Engineer: The target is a metal-dependent phosphohydrolase from Flavobacteriaceae.

Target sequence: MDHCHSLLNNSRCGKLPYHNIQHTFEVYQYVQRIADYENLTPHEKEIVVLASLFHDTGNSNTYKGHEKVSAENAFRFLSNIGYPQDDIEKVCSCIEATQMPQAPKTKLEEIVCDADLAHLGTNGFRTKNKLLRSEWFKCLNKNYTDKEWLENNICFLESHTYFTRYGQDILFPKKQKNLQLLKQAYHRLLAKE

Starting binder: MSRAAWLLKEAVEEIEASGDEALKEEFPDLTAFFKEPVAVIEKYERIRAEYGLNDEEFDDFIQ

Predicted structure:
Amino acid sequence: MDHCHSLLNNSRCGKLPYHNIQHTFEVYQYVQRIADYENLTPHEKEIVVLASLFHDTGNSNTYKGHEKVSAENAFRFLSNIGYPQDDIEKVCSCIEATQMPQAPKTKLEEIVCDADLAHLGTNGFRTKNKLLRSEWFKCLNKNYTDKEWLENNICFLESHTYFTRYGQDILFPKKQKNLQLLKQAYHRLLAKE
Amino acid sequence: MSRAAWLLKEAVEEIEASGDEALKEEFPDLTAFFKEPVAVIEKYERIRAEYGLNDEEFDDFIQ
Repeated sequence: MDHCHSLLNNSRCGKLPYHNIQHTFEVYQYVQRIADYENLTPHEKEIVVLASLFHDTGNSNTYKGHEKVSAENAFRFLSNIGYPQDDIEKVCSCIEATQMPQAPKTKLEEIVCDADLAHLGTNGFRTKNKLLRSEWFKCLNKNYTDKEWLENNICFLESHTYFTRYGQDILFPKKQKNLQLLKQAYHRLLAKE
Repeated sequence: MSRAAWLLKEAVEEIEASGDEALKEEFPDLTAFFKEPVAVIEKYERIRAEYGLNDEEFDDFIQ
């Protein structure tokens, strides 16, 4: 329905195709797994888990630059309930580190960054990738051809790195398999031209 | 449920139960946003514990 699609493009109402509650839940799961693999203290683990729960809340206000809004949301909410200020700053720093391109400066930031892109190293990659393509069309007016989308994703996966030991040991092997599948699809597309 | 998720659950419940309309108005989107993730967390963690699922089995289940 063209009217329904137009309304979604003009507002931030409702559920986004990729940045939704399922994504938040998955990042919540992965920060805990990575934190345990990296032997974080309970205190450090709490910080990265809070960051995961807040990290996409800014999408209700803006799509581009949502990380800063998400960090502001975390700051205001956690301050209101009396969470320690030094810990709030770490939560906000982790949220902001999810902005692309990723350039984490601390172990906690590395954990949240890897969790945010964990799907690259999972069997669910293709499904999530299709959702992201749909979201970019709706929210950023990016209408990629199949060829352009494959090229963009091959470039992205080749430039991406996992920072944590979990990312390297557990996620990286499947990410490389997903990259090879993208390259195979790209070469098949080129053979048809 | 993680300690972080319990903190947020309790904070949302306190905001909703309060008579402080300014507080409710300050965080309406956040309180609404966290209700569903907290419920999802509780449900899936209960199922994971009941069936003794490892990470791979759990990921397949929630797909």

Analyst: All structures and binding effects discussed here are computed predictions, not measurements.

Engineer: Does binding go down with the binder mutation R3H?

Analyst: Yes, it is predicted to go down. In the binder's first helix, R3 lies against the target's E46 and forms a salt bridge with it. Histidine keeps only a hydrogen bond. Being shorter and mostly uncharged, it is probably a poorer partner for the carboxylate. The starting design remains the parent.

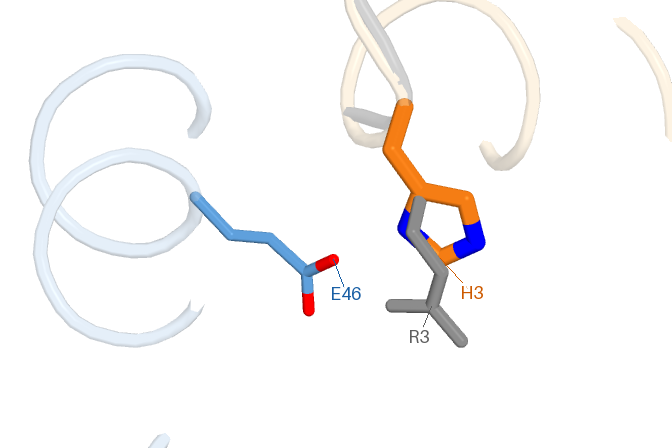
R3H beside the target's E46, with the old side chain in gray, the new one in orange and target residues in blue. These views use one predicted model apiece and draw its polar contacts as dashes; the description keeps to bonds found in a majority of the models.

Engineer: What affinity change is expected from D29P with I62L?

Analyst: A predicted decrease, so neither is kept. The binder's D29, in its second helix, only grazes the target's S60, and proline makes no lasting contact. In the third helix, leucine rests on the target's F25 as I62 does. Proline may strain the helix, or leucine may fit less well, but this candidate cannot separate the two.

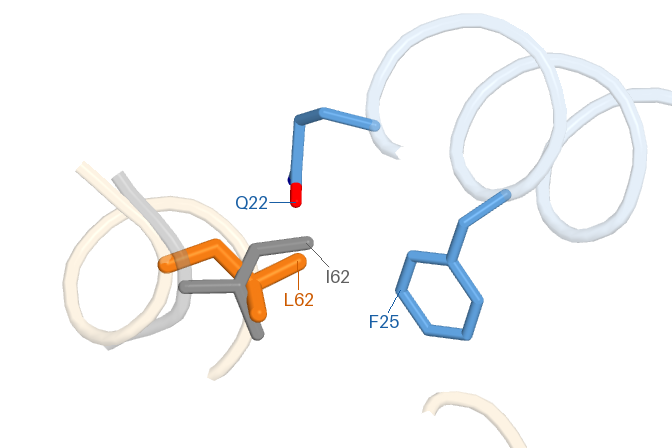
I62L with the target's Q22 and F25.

Engineer: How does A11F with R48T change affinity?

Analyst: It probably lowers it sharply, and the parent stays. The binder's small A11 sits against the target's F77 and I81, while its R48, in the second helix, is near the like charge of the target's R33. The candidate has no reliable modelled placement, so its contacts are unknown. Phenylalanine may be too large for the alanine's space, though R48T could also be responsible.

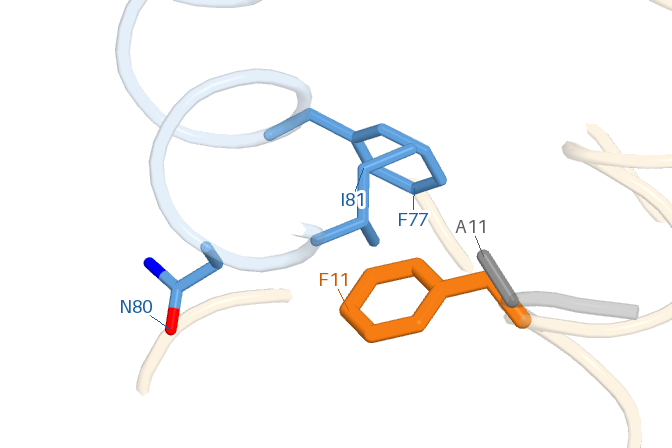
A11F with the target's F77, N80 and I81.

Engineer: Would R48E with F58W hurt the binder's grip?

Analyst: Yes, predicted binding is much weaker, and both are dropped. Glutamate could in principle turn repulsion from the target's R33 into attraction, but no dependable complex emerges. In the parent's third helix, F58 lies against the target's F25 and Q29, where tryptophan might be too bulky. Both candidates that replace R48 fare badly, so the arginine may matter too, although each carries another mutation.

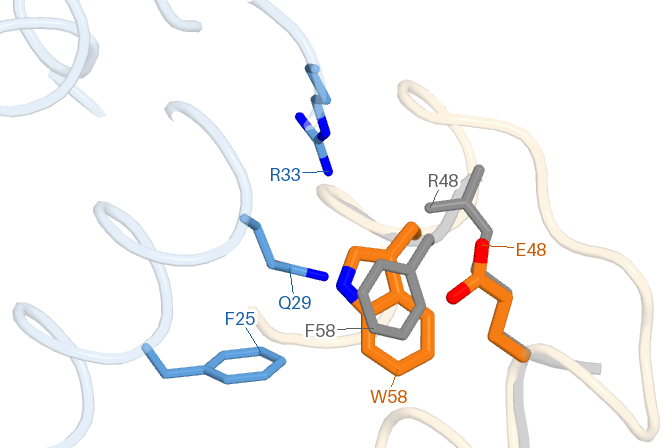
F58W and R48E with the target's F25, Q29 and R33.

Engineer: Do L8R and V40L improve recognition of the target?

Analyst: No, predicted recognition worsens greatly, and the parent is unchanged. The binder's L8, in the first helix, nestles among the target's L50, L53, F54 and F77, and its V40, in the second, touches the target's F25. The new binding arrangement is too uncertain to read. Burying a charge in that hydrophobic patch is a plausible cause, but the larger leucine at 40 may contribute.

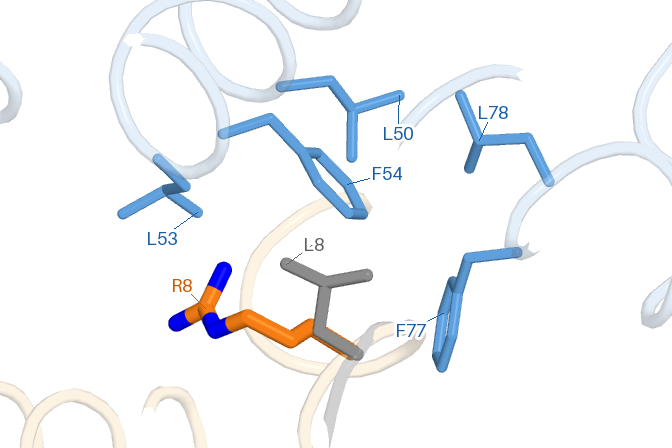
L8R with the target's L50, L53, F54, F77 and L78.

Engineer: Does binding go down after A4G and V38I?

Analyst: No, it is predicted to go up, and this candidate becomes the parent. The binder's A4 rests on the target's V49 and L50, whereas glycine only brushes them and E46. Nearby, the binder's S2 gains contact with V49, so losing the methyl group may let that end settle closer. Position 38, in the second helix, has no persistent target contact as either valine or isoleucine. Neither mutation can take the credit alone.

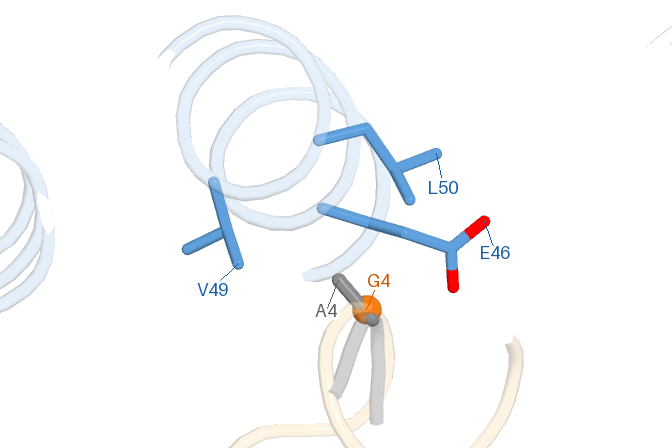
A4G with the target's E46, V49 and L50.

Engineer: What is the expected affinity change for L30T?

Analyst: A decrease is expected, so leucine stays. From the binder's second helix, L30 reaches the target's T57, N73 and F77. Threonine keeps F77 and picks up the target's F54, but loses T57 and N73. The shorter, more polar side chain probably covers this surface less well.

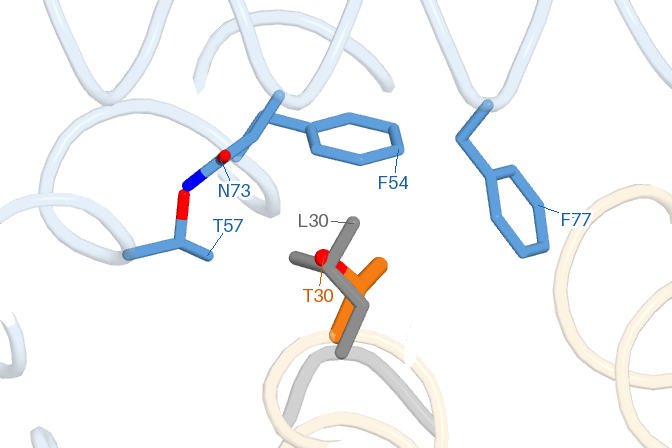
L30T with the target's F54, T57, N73 and F77.

Engineer: How does P37M change affinity?

Analyst: It probably raises it by a large margin, making this the new parent. In the binder's second helix, P37 touches only the target's I21, while methionine extends over I21, T24 and F25. The binder's F33 also gains contact with I21 and T24, and the backbone of its I62 gains a hydrogen bond to the target's Q22. A long, flexible hydrophobic side chain seems to fill this site better, and removing proline may also ease the helix.

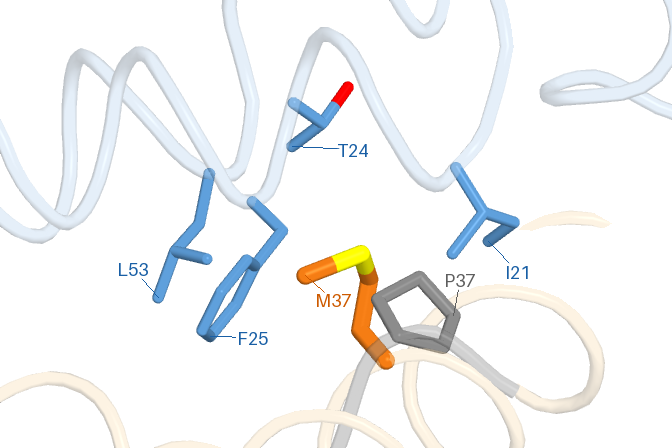
P37M with the target's I21, T24, F25 and L53.

Engineer: Would V40T with N54T hurt the binder's grip?

Analyst: No, predicted binding holds about steady, and the parent is retained. Threonine is close to valine in shape and keeps position 40 against the target's I21 and F25. The binder's position 54, in a loop, has no regular target contact before or after. Elsewhere, the binder's Q63 gains the target's G124, while its F58 loses the target's Q29.

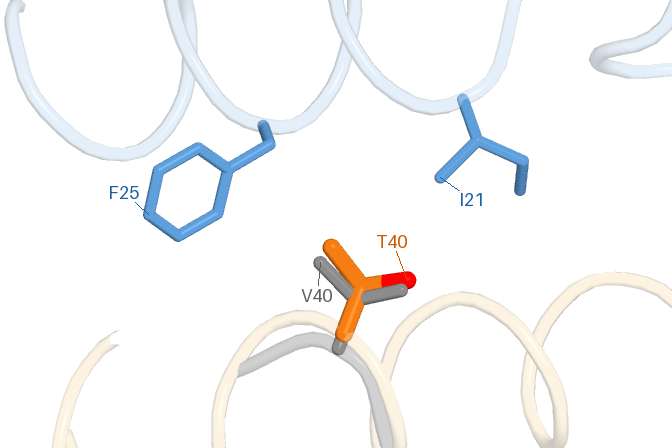
V40T with the target's I21 and F25.

Engineer: Do L8I and F33Y improve recognition?

Analyst: No, predicted recognition is about the same, so the parent stands. Isoleucine at 8 keeps the target's L50, F54 and F77 but loses L53. The binder's F33, in the second helix, lies against the target's C13, I21, T24 and T57. Tyrosine hydrogen-bonds to T24 and keeps the other contacts, and the binder's E45 gains a hydrogen bond to the target's Y28. These bonds bring no evident net benefit, perhaps because polar groups must shed water to form them.

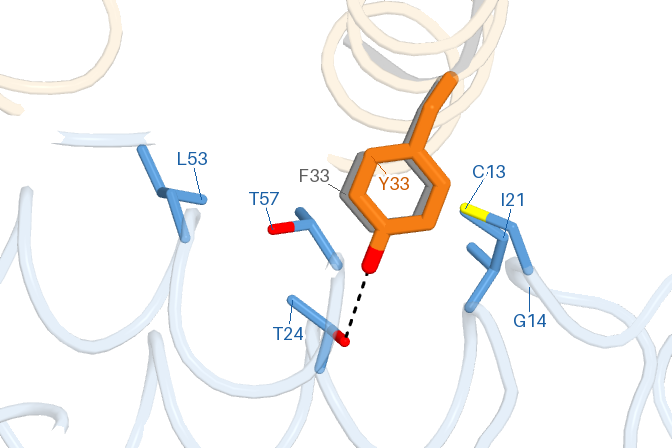
F33Y with the target's C13, G14, I21, T24, L53 and T57.

Engineer: Does binding go down when F33Y is paired with V40T?

Analyst: No, it stays roughly level in the prediction, and neither is adopted. The tyrosine again bonds to the target's T24, and the threonine keeps the valine's contacts with I21 and F25. The binder's M37 also reaches the target's L53. Both positions appear to tolerate a hydroxyl group when the overall shape is preserved.

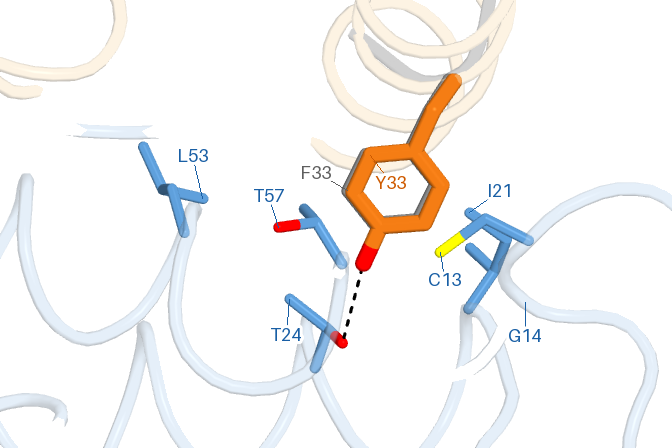
F33Y with the target's C13, G14, I21, T24, L53 and T57.

Engineer: What affinity change is expected for L8I with V40T?

Analyst: None to speak of is predicted, and the parent stays. Isoleucine again gives up the target's L53 while holding L50, F54 and F77, and threonine still meets I21 and F25. Both replacements are close in size to the originals, which may explain the tolerance.

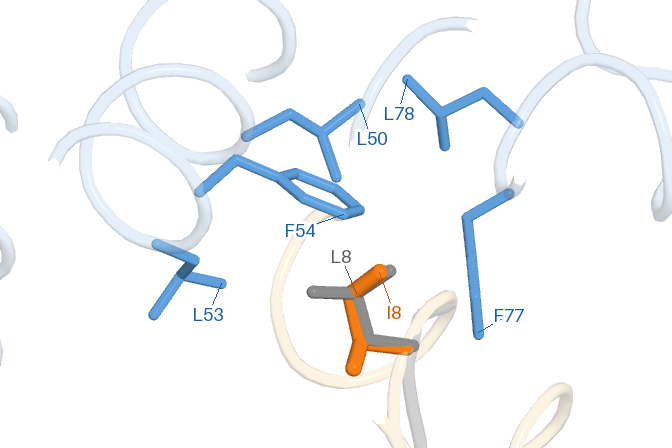
L8I with the target's L50, L53, F54, F77 and L78.

Engineer: How does L8I alone change affinity?

Analyst: It probably leaves it about unchanged, so it is not adopted here. Contact with the target's L53 is lost, and the binder's E45 gains its hydrogen bond to the target's Y28. Set beside the candidate containing L8R, this suggests that hydrophobic character matters more here than the exact branching.

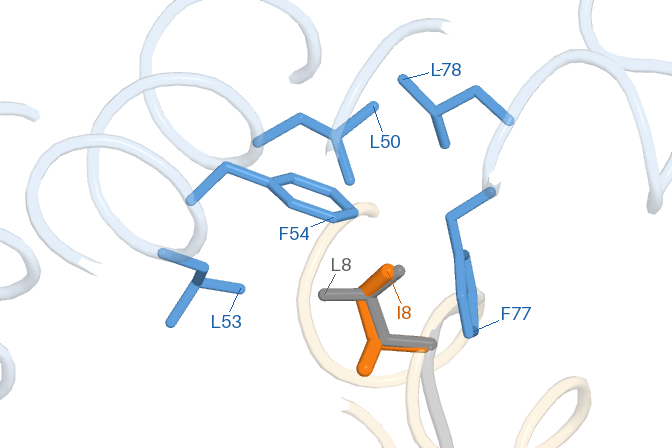
L8I with the target's L50, L53, F54, F77 and L78.

Engineer: Would V40T alone hurt the binder's grip?

Analyst: No, modelled binding holds about steady, and the parent keeps valine. Either residue touches the target's I21 and F25, so exchanging a methyl for a hydroxyl seems to make little difference.

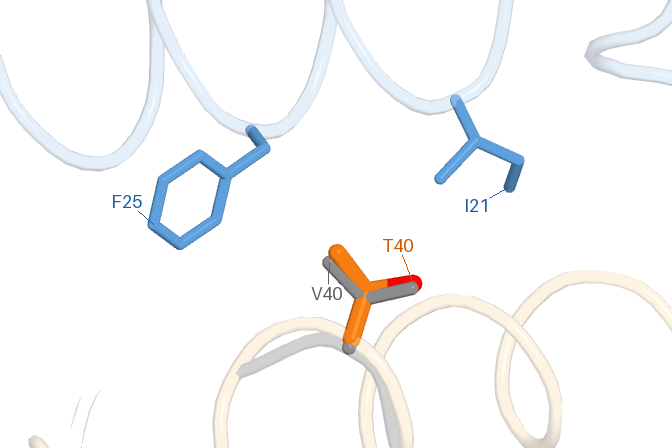
V40T with the target's I21 and F25.

Engineer: Do L8I and P28K improve recognition?

Analyst: Yes, predicted recognition improves, and both are carried forward. Isoleucine again contacts the target's L50, F54 and F77 without L53, and the binder's F34 gains contact with F77. Position 28, in the binder's second helix, makes no sustained target contact as proline or lysine. Since L8I alone is neutral, the gain points to P28K or to the pairing. Replacing proline may help the helix seat itself, but the contacts do not establish that.

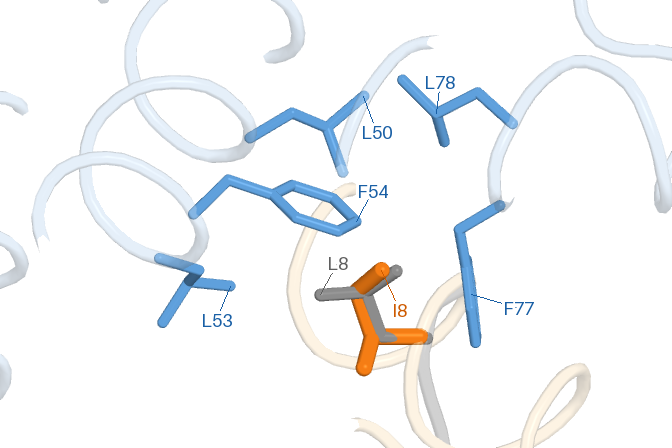
L8I with the target's L50, L53, F54, F77 and L78.

Engineer: Which design is best overall?

Analyst: That last candidate, carrying A4G, L8I, P28K, P37M and V38I. It is predicted to bind far better than the start, with a confidently modelled interface.

Final binder: MSRGAWLIKEAVEEIEASGDEALKEEFKDLTAFFKEMIAVIEKYERIRAEYGLNDEEFDDFIQ

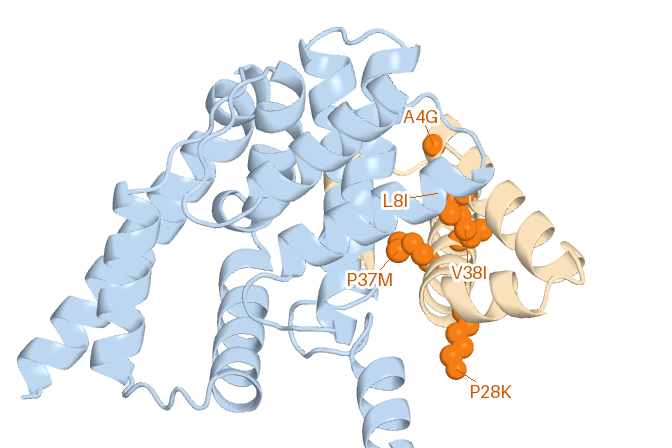
The final complex, with the target in pale blue, the binder in pale orange and side chains that differ from the start as orange spheres.

Engineer: What does this target want from a binder?

Analyst: The predictions favor hydrophobic coverage of two areas. Around the target's L50, F54, F77 and I81, the binder uses leucine or isoleucine at 8, alanine at 11, leucine at 30 and phenylalanine at 27 and 34. Around the target's I21, T24 and F25, the predictions favor methionine over proline at binder position 37, the clearest single gain. They accept phenylalanine or tyrosine at 33 and valine or threonine at 40, with the binder's I41, Y44, F58 and I62 also covering F25.

Salt bridges complete the modelled interface: the binder's R3 with the target's E46, its E36 with the target's K15, and its D55 and D59 with the target's R33. Glycine at 4, isoleucine at 38 and lysine at 28 are favored only as parts of paired changes.

The predictions argue against histidine at 3 and threonine at 30. Less certainly, because those mutations come in pairs, they discourage a charge at 8, extra bulk at 11, 40 or 58, proline at 29, leucine at 62 and replacing the binder's R48.